A tryptophan stands out from the first helix of the UPF0102 protein SAMN02745247_02071 of Butyrivibrio hungatei. It belongs to the site addressed here by a helical minibinder of 69 residues. Every structure and every effect on binding below comes from computation, not experiment.

Target sequence: MSSKEIGKWYEIVAREYIKSNGGRILDANFRAKCGEIDIIAGDGEYLCFIEVKYRKDAKYGGPEAAVSLSKQKKICKTSLFYLLCHSLSEDIPIRYDVISISGEQDSVSIHWDKDSFDFI

Starting binder: MTDEEDFERFARQMIRLLVSQGVLDRDRLLRVGREAIREVYPGEEEQERYFPRFDELVEEILEEHARAQ

Here is the predicted structure of the unmutated complex.
């Protein structure tokens, strides 16, 4: 299975996890000239722009790579375009989240890191 | 390694995660499976192969969960 196909599996897992935890999926794979956002969801009063990452098992202690500063900038810029396209005010509560999925053979763990980084 | 082995692994991972989160409705699990398979496998032959196999995995895992209760 290609890395793109694996990514699709994990994005679907993340969307279902969000729904099971009270979130509402508003869009997926939103693309603009400036970047892409994996999932756009409502969580309570927040409009959430969510990056999905698959990470290697951290069993042997290496720090998990955070979303790079470059990627954070692209997500933030792309989120502003989303607001413009939907005529949404920048005054609405906005959050940037990361969903991390760690997989081993027959098990998966998932973590929704809410408010993972600020607008930049 | 094989496409079938990969399908089995990811399908089981997805179903088990959802069941662990309290998603026990068969119809919802089956709909998730249809969505996932259509997104991952664009060909009709692969879809026709994997739809019934996913359904079997859902039944297997729901029975497994029920016995553990």

The tryptophan is target W9, and the binder's F7, F10, M14, A36 and V40 gather around it. The binder's first helix also reaches a target strand carrying V108 and I110, while its second passes the target's charged R15 and E16. Each candidate mutates the current lead, initially the starting binder, and is carried forward only if it is predicted to bind better.

Candidate 1 combines R28→F and Y41→T. R28, in the binder's second helix, forms a salt bridge with target E16, and the loop residue Y41 grazes target M1 and W9. As a result of these mutations, predicted affinity falls steeply. The variant finds no reliable placement on the target, so the lost charge and the lost ring cannot be judged separately.

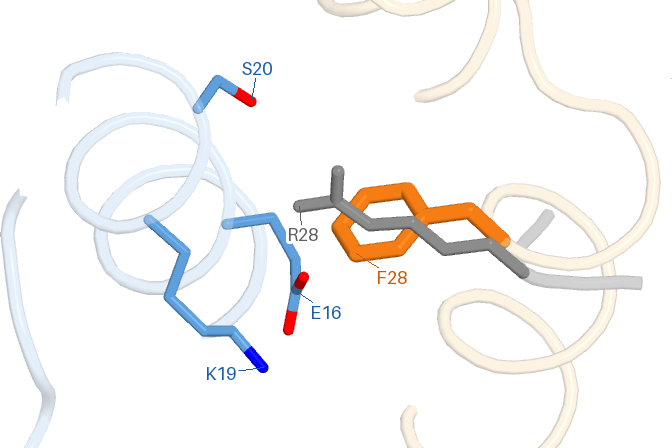
R28→F beside target E16, K19 and S20, with the old side chain in gray, the new one in orange and target residues in blue. Throughout, dashed lines are the polar contacts of just the one model drawn; the text counts only contacts that most of the models share.

Candidate 2 makes R9→E and L17→F in the first helix, where R9 rests on target Q105 and L17 on target V108 and I110. Per the model, the pair probably lowers affinity. Yet E9 adds a salt bridge to target K56, and F17 extends its packing to target V13 and Y17. These contacts do not explain the decline, and either mutation could be responsible.

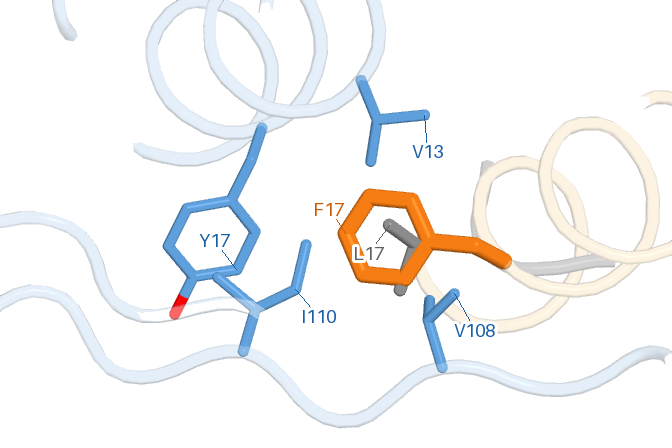
L17→F among target V13, Y17, V108 and I110.

Candidate 3, V23→I, alters a loop residue that only brushes target S20. Relative to the current lead, the modelled interaction is neither stronger nor weaker. I23 does settle against the serine, but a small polar neighbor probably offers an extra methyl group little reward.

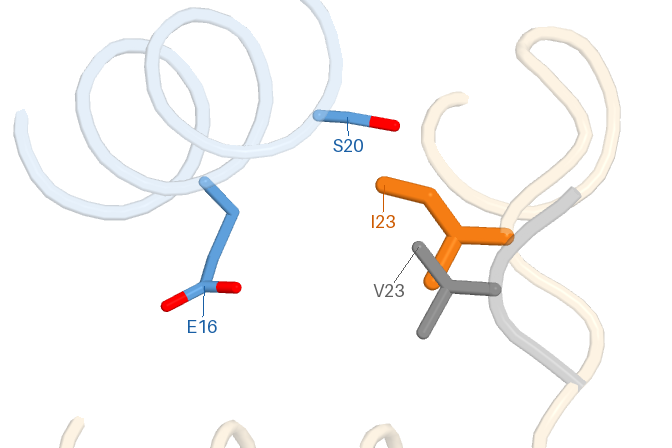
V23→I near target E16 and S20.

Candidate 4 is D6→F. This first-helix aspartate lies against target M1 and hydrogen-bonds to its backbone. In predicted binding, the advantage goes to the current lead. F6 packs on target M1 and I6 but cannot form the hydrogen bond, and the salt bridge from binder E35 to target R15 also disappears. The position may prefer a polar side chain to a large ring.

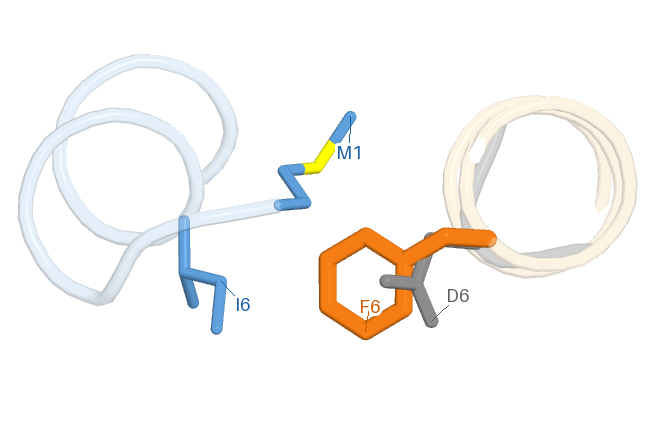
D6→F next to target M1 and I6.

Candidate 5, A11→V, enlarges a first-helix residue that is just within reach of target W9. Taken on its own, it appears in the prediction to disfavor binding strongly. V11 now presses on the tryptophan, while binder R9, M14 and E35 lose contacts with target Q105, I12 and R15, respectively. The added bulk may push the binder out of its seat.

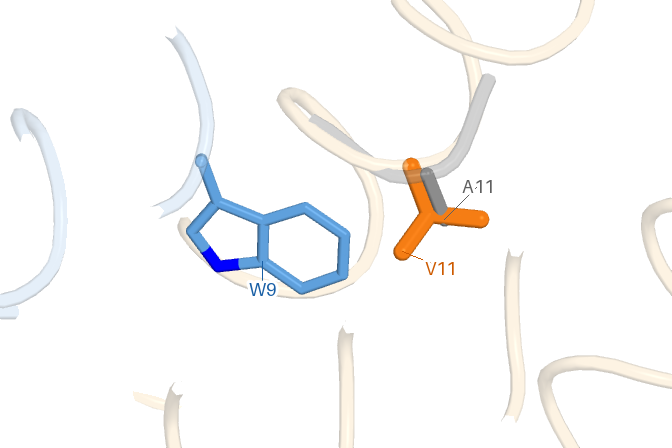
A11→V beside target W9.

Candidate 6 places a polar ring at the same spot beside target W9, with A11→H. As a result, computed affinity decreases. H11 packs on the tryptophan and hydrogen-bonds to it, and binder E39 gains a salt bridge to target K8. However, binder F7 leaves W9 and D6 leaves target M1, which again suggests that a larger residue here displaces its neighbors.

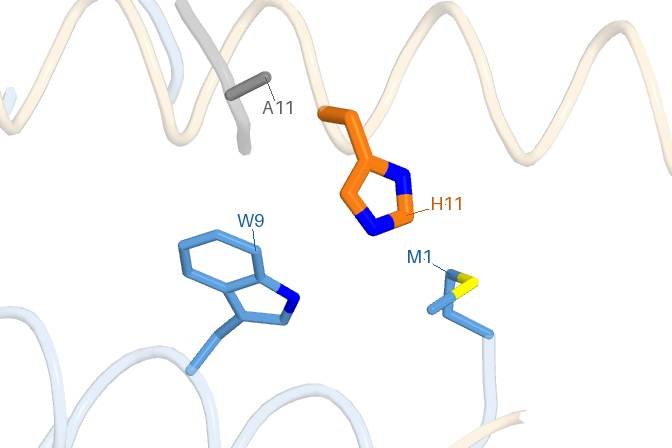
A11→H with target M1 and W9.

Candidate 7, A36→E, changes a second-helix alanine that nestles against target W9 and I12. Per the model, it probably lowers affinity a great deal. No dependable complex emerges. A likely reason is that a long, charged side chain has neither room nor enough water in this close hydrophobic contact.

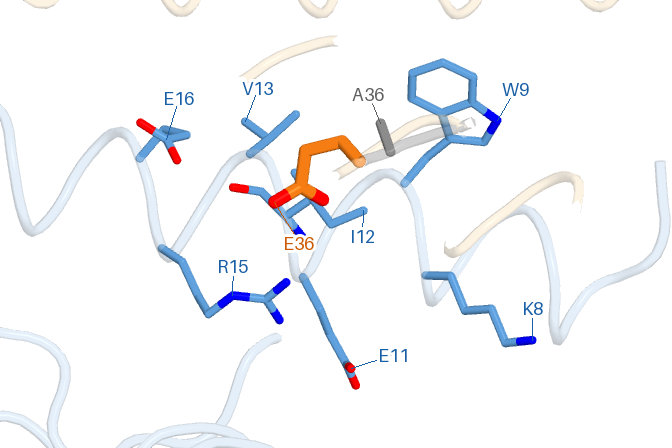
A36→E, with the variant laid onto the earlier design's pose, near target K8, W9, I12 and E16.

Candidate 8 is R9→F, at the arginine resting on target Q105. Relative to the current lead, the predicted interaction is essentially unchanged. F9 keeps that contact and also reaches target E104. A ring can apparently stand in for the arginine's long stem, so positive charge does not seem essential here.

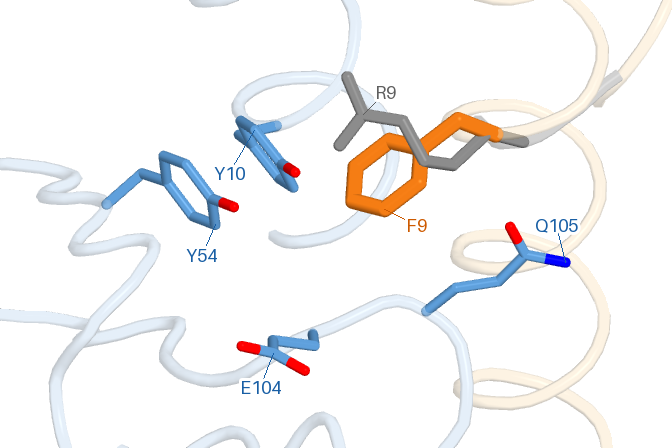
R9→F near target Y10, Y54, E104 and Q105.

Candidate 9, V32→I, lengthens a second-helix side chain that packs on target E16. In the computed comparison, the advantage goes to the variant, which becomes the current lead. I32 keeps the same partner, while binder R16, V40 and Y41 gain packing on target D106, K8 and M1, respectively. The salt bridges from binder R28 and E35 vanish, as does an unfavorable approach of E35 to target E16. The extra methyl group may seat the helices a little differently, in a way that outweighs those exposed charge pairs.

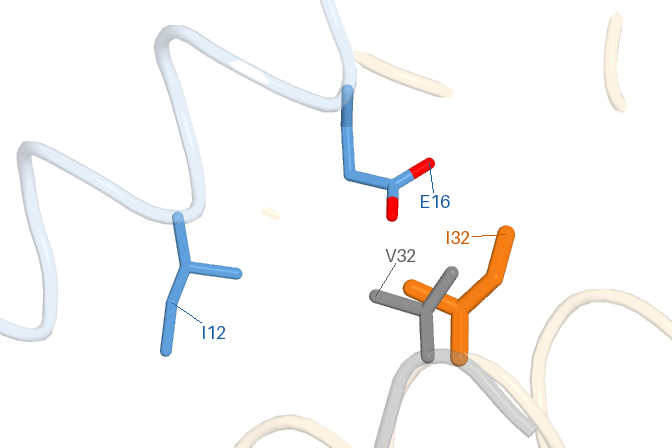
V32→I beside target I12 and E16.

Candidate 10 makes Q21→I on this new background. Binder Q21 lies against target Y17 and S20 and hydrogen-bonds to target N21. Taken on its own, the mutation appears in the model to disfavor binding. Of those partners, I21 retains only Y17, and binder R12 and Q13 slip off target D106. This partly polar edge of the site probably suits an amide better than a hydrocarbon.

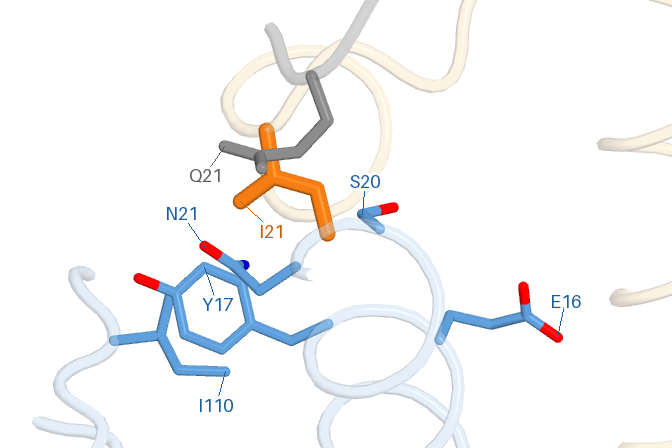
Q21→I near target Y17, S20, N21 and I110.

Candidate 11 pairs M14→F with S20→H, both in the first helix. M14 packs on target W9, I12 and V13, whereas binder S20 has no lasting partner on the target. As a result of the pair, predicted affinity drops sharply. F14 touches the same residues and H20 remains unengaged, but binder R12 and Q13 lose contacts around target D106. A rigid ring may fit less well than flexible methionine, though the histidine could also contribute.

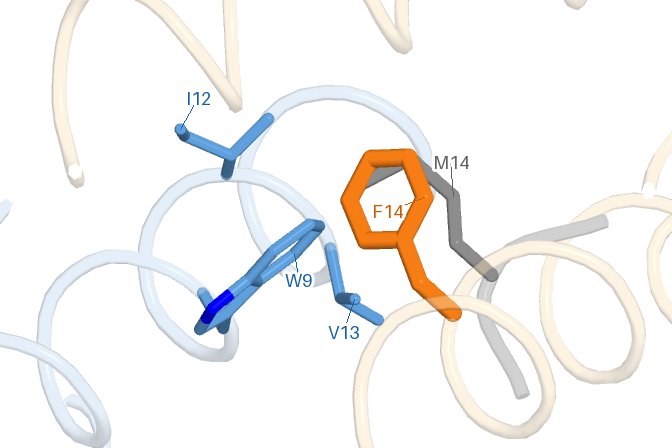
M14→F against target W9, I12 and V13.

Candidate 12, E59→D, shortens a third-helix residue that lies away from the target. Per the model, it probably does not alter affinity. D59 is likewise outside the interface and keeps the negative charge, so little effect would be expected.

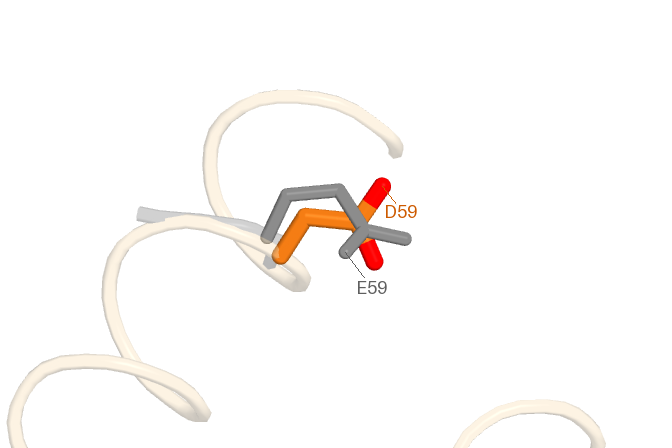
E59→D, with no target residue close enough to be drawn.

Candidate 13 combines Q13→I and A36→N. In the current lead, Q13 hydrogen-bonds to target Y10 and the backbone of E104 and S107, and packs along target D106 to V108. A36 touches target I12. Relative to the lead, the modelled interaction is weaker. I13 keeps only the V108 contact, while N36 stays on I12 and adds a hydrogen bond to target E16. Losing the glutamine's polar network is a plausible cause, but crowding at position 36 may share the blame.

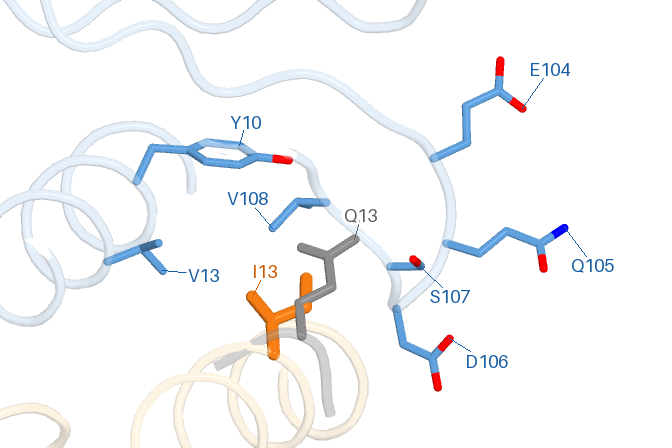
Q13→I near target Y10 and the stretch from E104 to V108.

Candidate 14 makes A11→L and E39→I. A11 now packs on target W9, and E39, in the second helix, lies on target I12 and forms a salt bridge with target R15. Predicted binding favors the current lead by a wide margin. The model cannot place the variant with confidence. This agrees with the earlier enlargements of A11, although removing the glutamate may matter too.

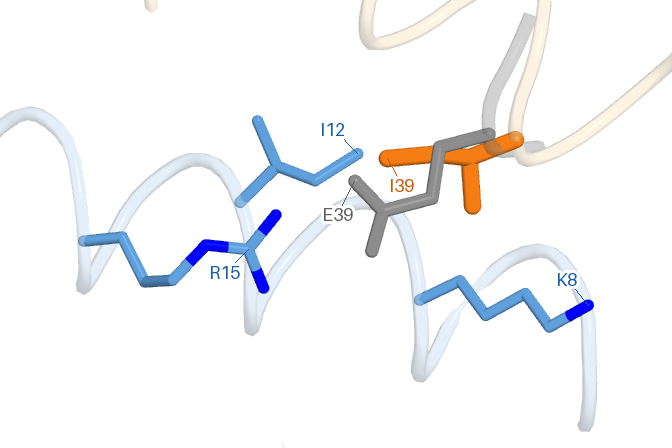
E39→I, with the variant laid onto the earlier design's pose, near target K8, I12 and R15.

Candidate 15 is R9→E alone. In the current lead, R9 packs on target Q105 and hydrogen-bonds to the backbone of target K56. Taken on its own, the mutation is predicted to disfavor binding heavily. E9 hardly reaches Q105, the salt bridge seen in candidate 2 is absent, and binder R12 and Q13 lose target D106. Since phenylalanine was tolerated on the earlier background, the trouble is probably a negative charge near the target's acidic E104 and D106.

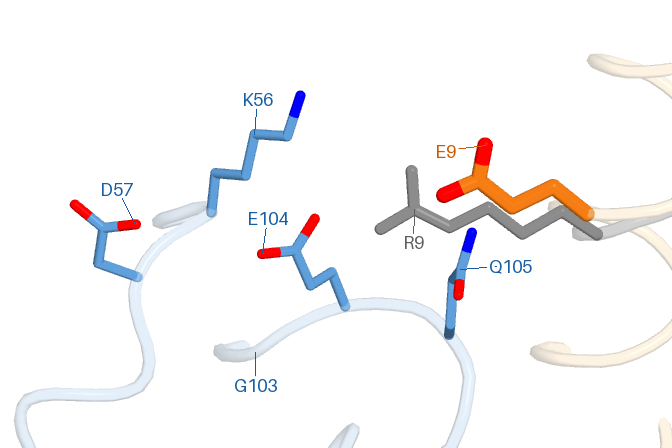
R9→E near target K56, D57, E104 and Q105.

Candidate 16, Q13→N, shortens the side chain that links target Y10 with the stretch from E104 to V108. As a result, computed affinity decreases greatly. N13 retains only the hydrogen bond to Y10, and binder R12 and R16 let go of target D106. Together with the isoleucine variant, this suggests that the position needs both an amide and the reach to deliver it to the target's backbone.

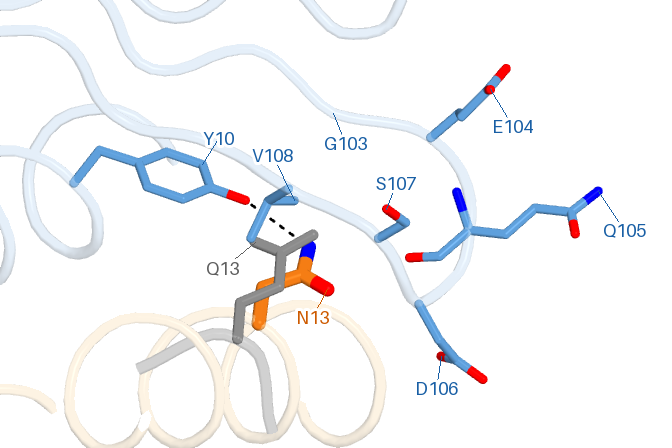
Q13→N between target Y10 and the stretch from G103 to V108.

Candidate 17, Y41→F, removes the hydroxyl from the loop residue that rests on target M1. Per the model, it probably boosts affinity, and the variant becomes the current lead. F41 packs on target M1 and E5, and binder I37 and F54 now reach target W9, although some contacts from the first helix lapse. Keeping the ring, which threonine did not, while shedding its polar tip may let the binder close more snugly around the tryptophan.

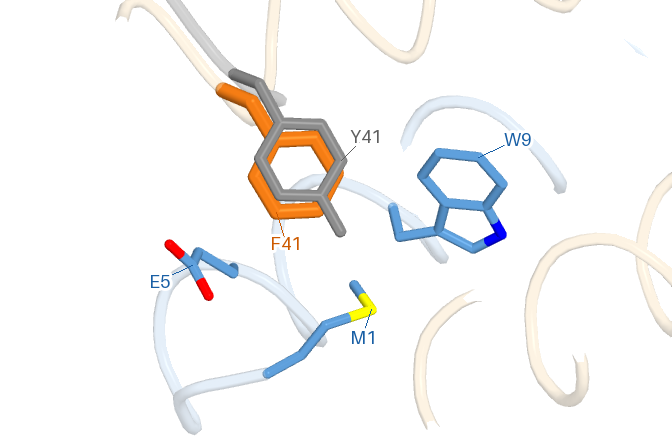
Y41→F near target M1, E5 and W9.

Candidate 18 combines D6→E and F10→M. D6 hydrogen-bonds to the backbone of target M1, and F10 lies among target M1, I6, W9 and Y10. Relative to the current lead, the predicted interaction is stronger, and both mutations are kept. E6 exchanges its hydrogen bond for packing on M1, and M10 keeps the phenylalanine's partners. Binder D3 and Q13 regain hydrogen bonds to the backbone of target M1 and S107, respectively, and F41 reaches W9. More flexible side chains may ease the fit, but neither mutation can be credited alone.

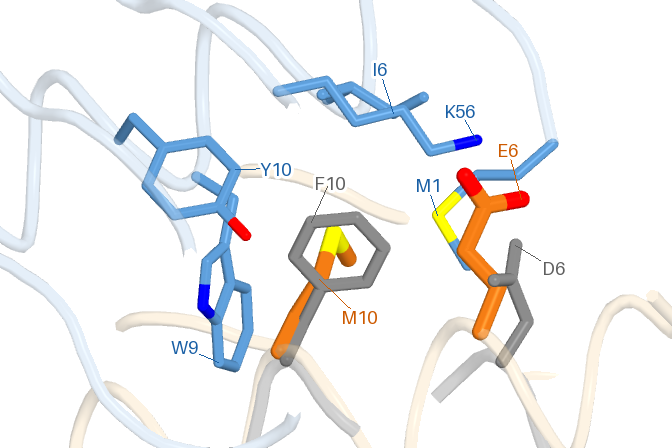
F10→M and D6→E near target M1, I6, W9 and Y10.

This candidate is the best design overall. It carries D6→E, F10→M, V32→I and Y41→F, has a confidently modelled interface, and is predicted to bind far better than the starting binder.

Final binder: MTDEEEFERMARQMIRLLVSQGVLDRDRLLRIGREAIREVFPGEEEQERYFPRFDELVEEILEEHARAQ

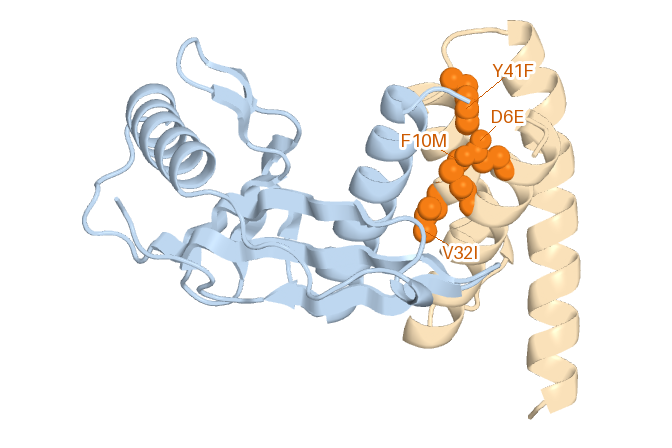
The whole final complex, with the target in pale blue, the binder in pale orange and the side chains that differ from the start as orange spheres.

For this target, the predictions favor a close hydrophobic enclosure of W9 and its neighbors, supplied by binder F7, M10, M14, I37, V40, F41 and F54. Within it, they favor alanine at positions 11 and 36 and a ring without a hydroxyl at 41. Binder L17 covers target V108 and I110, and isoleucine is preferred to valine at 32, against target E16.

Around that core, the predictions favor glutamine at 13 to reach the target's backbone near S107, and glutamine at 21 to meet target N21. The best design also keeps an acidic residue at 6 and the salt bridge from E39 to target R15. They argue against added bulk at 11, bulk or charge at 36, phenylalanine at 6, an acid at 9, and shortening the amide at 13. Throughout, a new contact tends to be worth little if the rest of the interface must shift to make room for it.